User: The target is a zinc finger CHC2-type domain-containing protein from Alphaproteobacteria: MRKKYSYKKDIFQKGRAILERNHSSILPRILPGGKVIGNEYVATNPNRADKHLGSFKFNLRTGKWCEFAEGIGGNDIISFYAYLSRKSQKEALLELLDIIGERI

The starting nanobody, numbered sequentially, is: QVQLQESGGGLVQAGGSLRLSCAASAALSNIDIVGWYRQAPGKERAAAAAAFSSGGTDAADSVKGRFTISRDNAKNTVYLQMNSLKPEDTAVYYCAALTMPGGVGLYWGQGTQVTVSS

Modelled complex:
Amino acid sequence: MRKKYSYKKDIFQKGRAILERNHSSILPRILPGGKVIGNEYVATNPNRADKHLGSFKFNLRTGKWCEFAEGIGGNDIISFYAYLSRKSQKEALLELLDIIGERI
Amino acid sequence: QVQLQESGGGLVQAGGSLRLSCAASAALSNIDIVGWYRQAPGKERAAAAAAFSSGGTDAADSVKGRFTISRDNAKNTVYLQMNSLKPEDTAVYYCAALTMPGGVGLYWGQGTQVTVSS
């Protein structure tokens, strides 16, 4: 029996494509106080109680992100915002689209 | 996949120094973040120092000014120079690598024991 893979893939794939054109405008709004170093937005992780190496690195070109102190990361802005906001990936997608005035 | 091998741990008196090494199986330019975590007895594992592929380094407040991370691209090796060691630095030190090309992967070494006697 073949494994079944069921995704809402086209909504996330479509949303990610729209959001990718807007990383530079979104990042300061969802995570203020960061700075751009090369192609990366670097900012303190607000979800940490302490500040041990607590900087996010978000690549503005690719959308890949990580935070070394917690040992976490992700491949797109949707997963980044889901982590920051403590919301589901779908909720994060819809809110991000609303931030930039887009609908899918 | 990244394999990591730590070395350089041991027993040292307070105020002393040690240098840890971490040999990586992949070129350091292909690793987005490489660094060190430590786990003291009865404590959660915590990040101690990191080196970023974009350049630059960072360290936890508890070790800042005492620990210096560096890398040797020719040897594919990351070093942690630990100076002014204190008994609270006693821990297992783990080398870790975080890669983002093609997906986020977190890889760990086996750990090396550092014991600081008073």
């Amino acid at each position: 029996m073949r494994k079944k893979y069921s995704y809402k893939k086209d909504i996330f794939q479509k949303g990610r494509a729209i959001l990718e054109r807007n990383h530079s405008s979104i990042l300061p709004r969802i995570l203020p106080g960061g700075k751009v170093i090369g192609n990366e937005y670097v900012a303190t992780n607000p979800n940490r109680a302490d500040k041990h190496l607590g900087s996010f690195k978000f690549n503005l070109r690719t959308g890949k992100w990580c935070e070394f102190a917690e040992g976490i990361g992700g491949n797109d802005i949707i997963s980044f915002y889901a982590y920051l906001s403590r919301k589901s990936q779908k909720e994060a997608l819809l809110e991000l689209l609303d931030i930039i005035g887009e609908r899918i | 996949q990244v394999q990591l091998q730590e070395s350089g741990g041991g027993l040292v008196q307070a105020g002393g120094s040690l240098r840890l090494s971490c040999a990586a199986s992949a070129a350091l330019s292909n690793i987005d973040i490489v660094g060190w975590y430590r786990q003291a007895p009865g404590k959660e594992r915590a990040a101690a120092a990191a080196a970023f592929s974009s350049g630059g380094t960072d360290a936890a407040d508890s070790v800042k000014g005492r620990f210096t991370i560096s890398r040797d691209n020719a040897k594919n090796t990351v070093y942690l120079q630990m100076n002014s060691l204190k008994p609270e630095d006693t821990a297992v030190y783990y080398c870790a690598a975080l890669t983002m090309p093609g997906g986020v992967g977190l890889y760990w070494g086996q750990g090396t024991q550092v014991t600081v006697s008073s």

Expert: Every structure and binding effect here is a computational judgment of a predicted interface, not a measurement.

User: Is I33L, in the binder's CDR1, harmful or helpful to the complex?

Expert: The starting design, our first template, has no reliable pose, so I33 has no assignable contacts. The swap is predicted to be harmful. The pose stays uncertain, leaving the cause unclear.

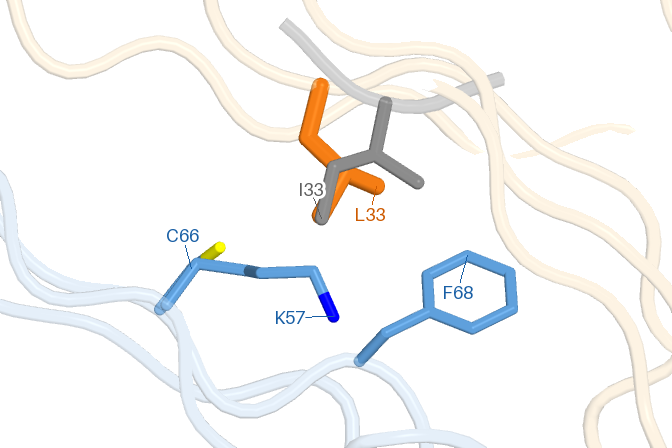
I33L near target K57, C66 and F68, with the old side chain gray, the new one orange and target residues blue. Throughout, dashed lines are the polar contacts of just the one model drawn; some don't hold up in repeat predictions, and the text doesn't count them.

User: What is the expected outcome of L106F, in CDR3?

Expert: L106 has no known partners either. Binding is predicted to be comparable to the template's. The aromatic ring does not settle the pose and is not kept.

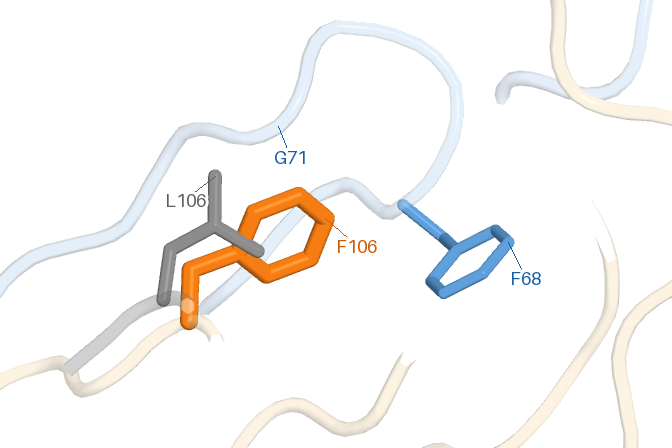
L106F near target F68 and G71.

User: Would G35E, in CDR1, bind better or worse than the template?

Expert: G35 cannot be placed against the target. The variant is predicted to bind worse, with no dependable structure to show why.

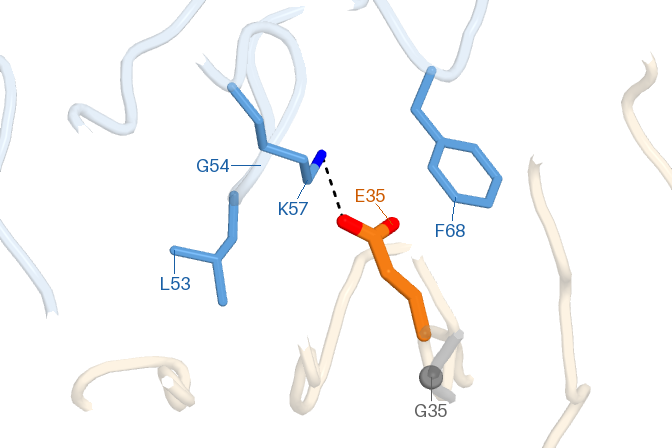
G35E near target L53, G54, K57 and F68, with the old binder overlaid on the new pose.

User: Does A50V, in CDR2, bind more tightly or more loosely?

Expert: What A50 touches is unresolved. Predicted binding is looser, and the valine's contacts are equally uncertain.

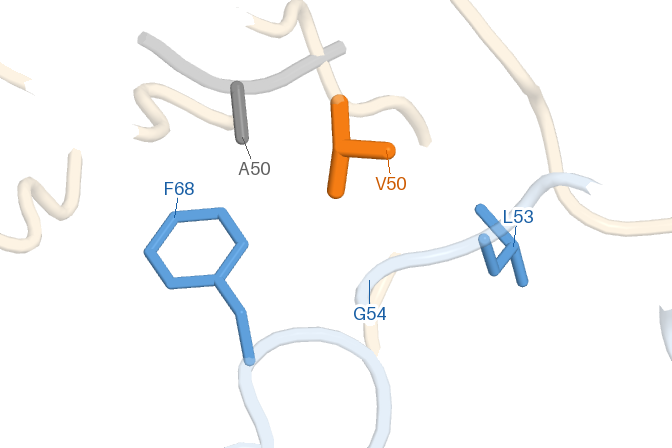
A50V near target L53, G54 and F68.

User: Does A50F help or harm?

Expert: It replaces the same unplaced alanine and is predicted to harm. No clear pose emerges, but both results suggest limited room at this position.

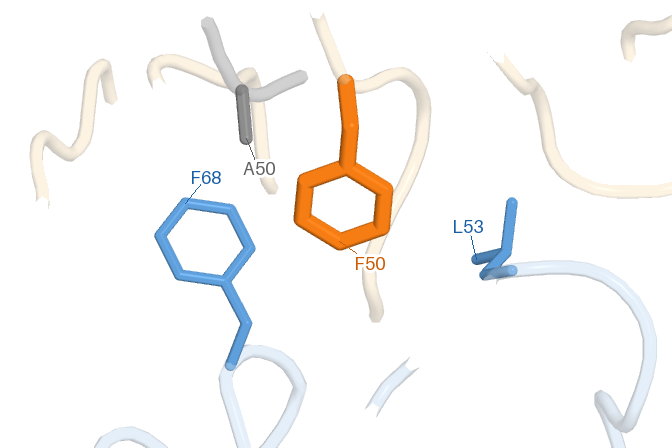
A50F near target L53 and F68.

User: What is expected from D58E in CDR2 with L98V, G102D and G103D in CDR3?

Expert: None of the old residues has trustworthy contacts. Predicted binding is comparable, so the template stays. The pose remains unsettled, and individual effects cannot be separated.

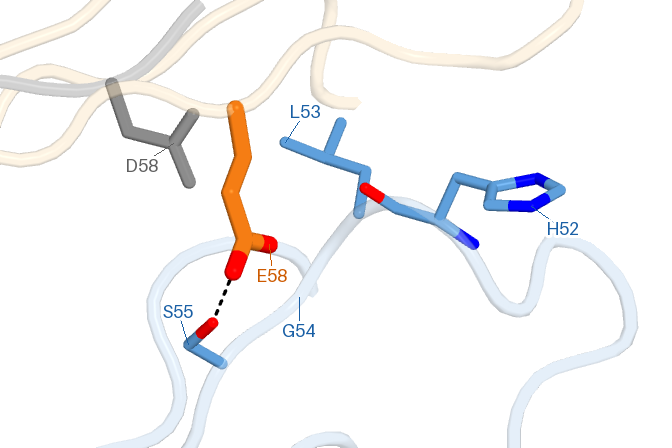
D58E near target H52, L53, G54 and S55.

User: Would G35N bind better or worse?

Expert: G35's surroundings are still unknown, and the prediction is worse. Contacts offer no explanation, though losses with both glutamate and asparagine hint that a polar side chain fits poorly here.

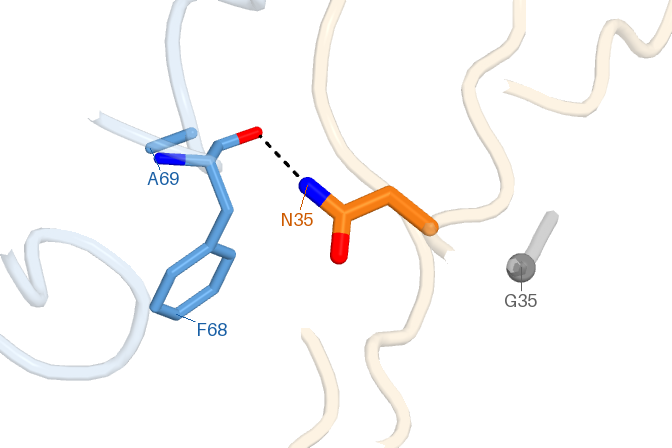
G35N near target F68 and A69.

User: Do A50M and D58Y together tighten or loosen binding?

Expert: Neither CDR2 residue has established partners. The pair is predicted to loosen binding, again without a reliable pose. Crowding at position 50 would fit, but the tyrosine could also be responsible.

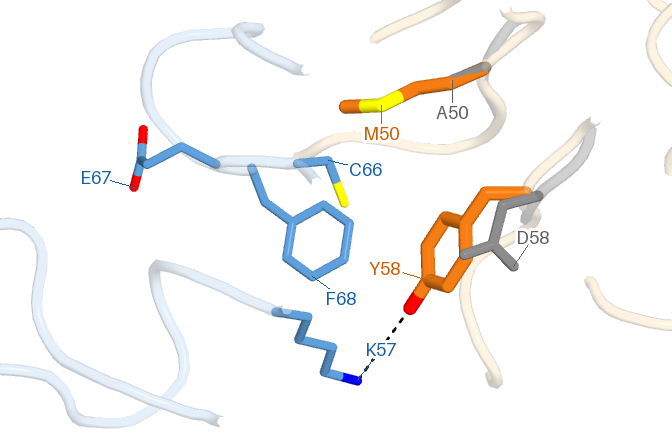
D58Y and A50M near target K57, C66, E67 and F68, with the old binder overlaid on the new pose.

User: Is F52L, in CDR2, harmful or helpful?

Expert: F52 has no defined contacts. The swap is predicted to be helpful, and this variant becomes the template. A credible pose appears, with L52 grazing target V42 and K57. Such light contact suggests that the smaller side chain helps the binder settle rather than supplying much grip.

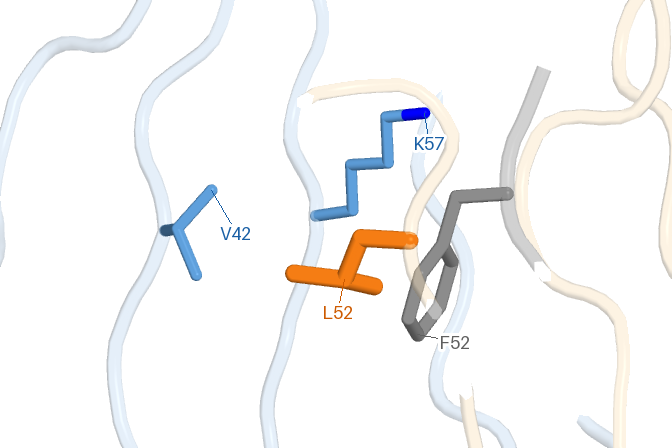
F52L near target V42 and K57.

User: What is the expected outcome of L106W on this template?

Expert: L106 just brushes target G71. Predicted binding is greatly impaired. The pose becomes uncertain again, perhaps because this template cannot accommodate the bulky indole.

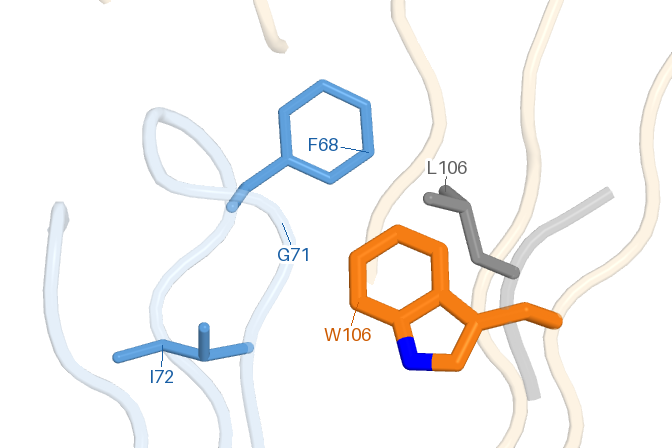
L106W near target F68, G71 and I72.

User: Would D58E alone bind better or worse?

Expert: D58 rests against target H52 and L53, hydrogen-bonding to the L53 backbone. The variant is predicted to bind far better and becomes the template. E58 lies against target L53 and S55 and hydrogen-bonds to the G54 and S55 backbone and the S55 side chain. Binder Y37 also gains a hydrogen bond to the backbone of target A69.

The extra methylene probably lets the carboxylate reach the loop's hydrogen-bond donors. The earlier group containing this swap showed no gain, so context seems to matter.

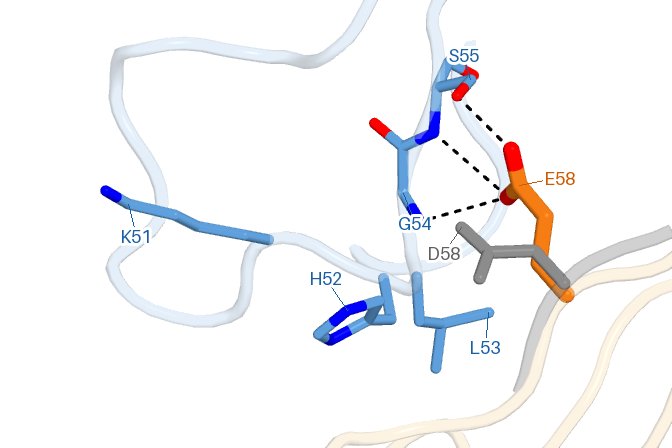
D58E near target K51, H52, L53, G54 and S55.

User: Do L52F and S53D in CDR2, with L98V and L106W in CDR3, tighten or loosen binding?

Expert: Binder L52 touches target V42, S53 hydrogen-bonds to target K57, L98 meets target C66 and F68, and L106 sits on target G71. Predicted binding is tighter, and all four swaps enter the template.

F52 now leans on target K57, which forms a salt bridge with D53. V98 keeps the leucine's partners, while W106 spreads across target F68, G71 and I72. Charge pairing and broader packing plausibly help, though no swap can be singled out. Tryptophan may be tolerated now because E58 anchors the pose or V98 leaves more room.

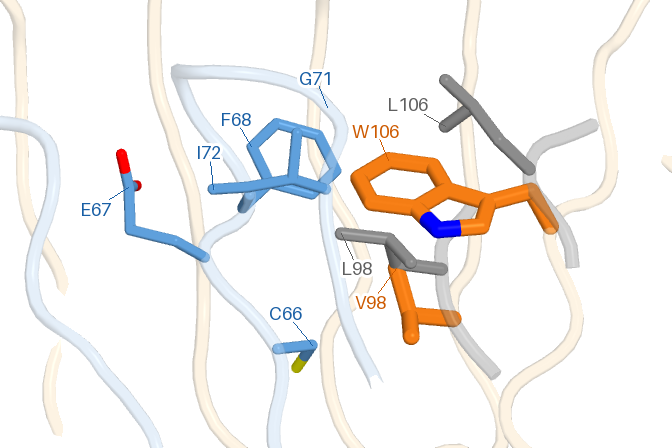
L98V and L106W near target C66, E67, F68, G71 and I72.

User: Is P101R, in CDR3, harmful or helpful?

Expert: P101 makes no lasting target contact. The prediction is roughly neutral, so the template stays. Arginine finds no steady partner either, which probably explains the indifference.

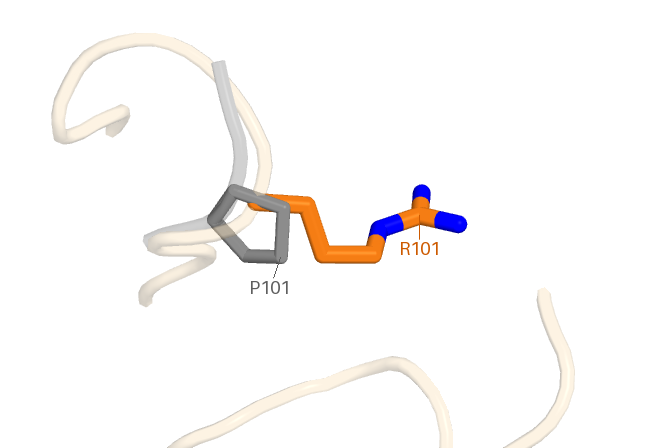
P101R, with no target residue close enough to draw.

User: What is expected from D53N, E58D, G103D and W106F together?

Expert: D53 pairs with target K57, and E58 holds the target's L53–S55 loop. G103 skims target K64 and N75, while W106 covers target F68, G71 and I72. Predicted binding is greatly impaired.

N53 has no steady contact, and D58 touches target L53 without the hydrogen bonds. Binder D32 also loses its salt bridge to target K57, and I33 its contact with target C66. D103 hydrogen-bonds to target N75 and F106 lies along target G71–G73, but these and other new contacts apparently cannot replace the lost polar anchors. The blame cannot be assigned to one swap.

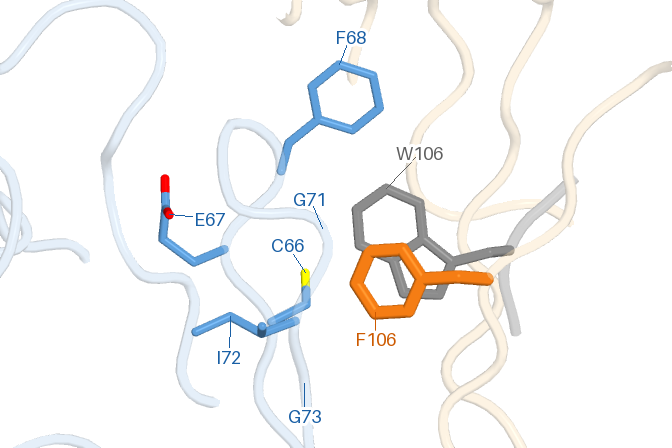
W106F near target C66, E67, F68, G71, I72 and G73.

User: Would G102D bind better or worse?

Expert: G102, in CDR3, only grazes target K64. Predicted binding is about the same, and the swap is not kept. Aspartate also scarcely reaches that lysine, so the opposite charges seem to add little without a salt bridge.

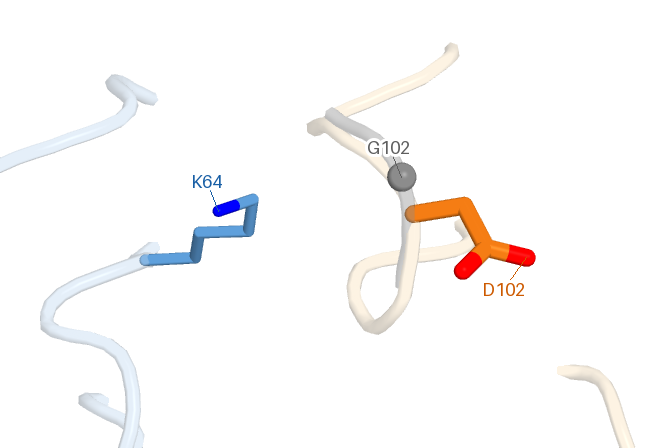
G102D near target K64.

User: Do V34I in CDR1 and G56I in CDR2 tighten or loosen binding?

Expert: V34 lightly touches target F68, and G56 has no stable partner. Predicted binding is tighter, making this the template.

I34 remains a marginal contact, while I56 nestles against target I37 and V42. Binder D32 gains a backbone hydrogen bond to target K57, F52 reaches target S55 and V104 meets target G74, although V98 leaves target F68. Covering the hydrophobic I37/V42 patch is a plausible reason, but neither swap is tested alone.

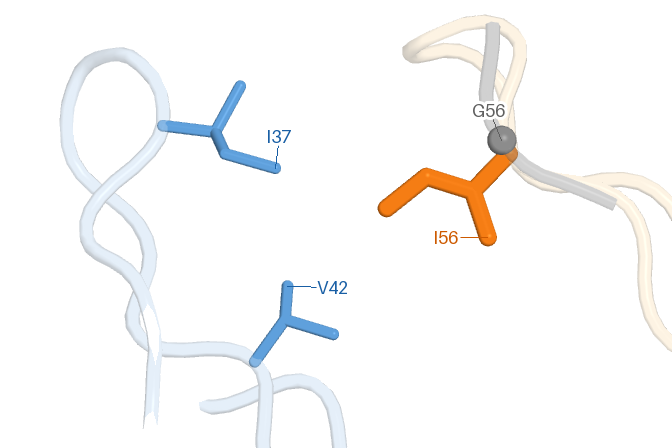
G56I near target I37 and V42.

User: Is F52I harmful or helpful?

Expert: F52 lies against target S55 and K57. The swap is predicted to be harmful. I52 offers only a backbone hydrogen bond to K57, binder D32 loses its packing and salt bridge with that lysine, and W106 loses contact with target E67. The ring may support the arrangement around K57 in this template. Since leucine helped earlier, the problem could be isoleucine's branching near the backbone or the changed surroundings.

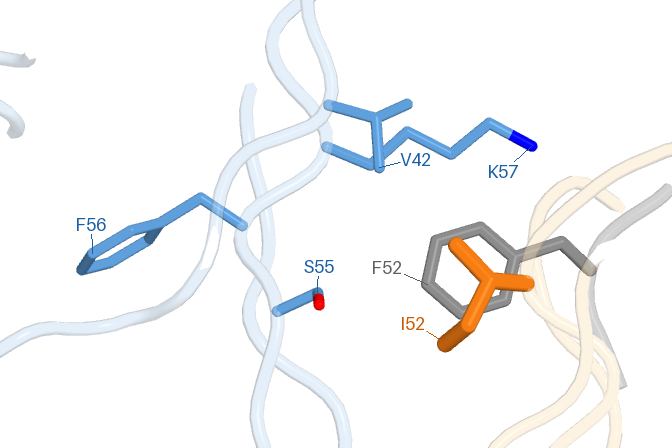
F52I near target V42, S55, F56 and K57.

User: What is expected from E58I with the CDR3 swaps A96L, V98I and G103S?

Expert: E58 hydrogen-bonds to target G54 and S55, A96 touches target F68, V98 meets target C66, and G103 brushes target K64 and N75. Predicted binding is greatly impaired.

I58 still touches target L53, but its side chain cannot hydrogen-bond. L96 and I98 both contact target F68, I98 retains C66, and S103 grazes target N75. Other contacts shift, and binder D32 loses its backbone bond to target K57. Losing the glutamate's network is a likely cause, though the other swaps may contribute.

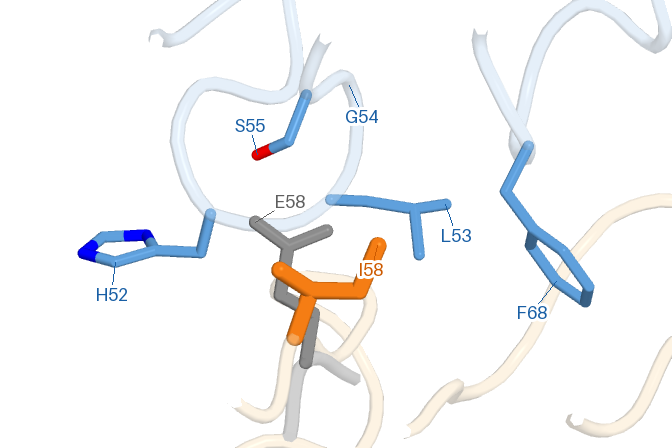
E58I near target H52, L53, G54, S55 and F68.

User: Which design comes out best, and what does this target want from a binder?

Expert: The best carries V34I, S53D, G56I, D58E, L98V and L106W, with F52 restored. It has a confidently modelled interface and is predicted to bind far better than the start.

Its sequence is: QVQLQESGGGLVQAGGSLRLSCAASAALSNIDIIGWYRQAPGKERAAAAAAFDSGITEAADSVKGRFTISRDNAKNTVYLQMNSLKPEDTAVYYCAAVTMPGGVGWYWGQGTQVTVSS

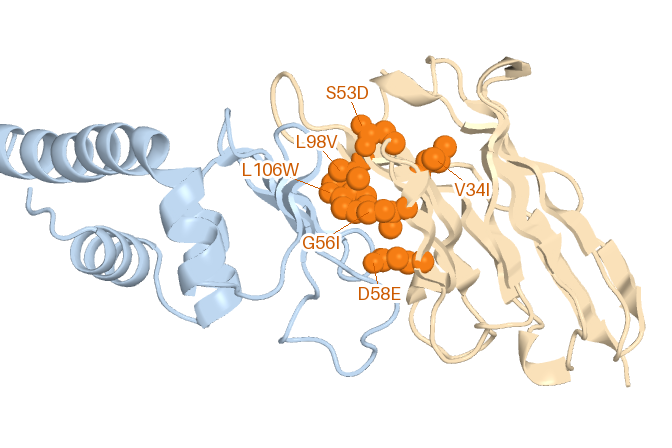
The final complex, with the target pale blue, the binder pale orange and side chains that differ from the start as orange spheres.

The predictions most clearly favor glutamate at binder position 58, long enough to hydrogen-bond with target G54 and S55. Around target K57, they favor acidic D32 and D53, with F52 packed alongside. Binder I33, Y37, A47, A50 and A96 surround target F68, while V98 and M100 cover target C66. Hydrophobic I56 on target I37 and V42 and broad, aromatic W106 across target F68, G71 and I72 extend the interface, although their support comes from combined swaps.

The predictions argue against shortening E58 or removing its charge, and against isoleucine at 52. Larger residues at 35 and 50 and leucine at 33 also fare poorly, though only tested without a reliable pose. New charges at 101 and 102 add little, and tryptophan at 106 is favored only alongside the other CDR2 and CDR3 changes.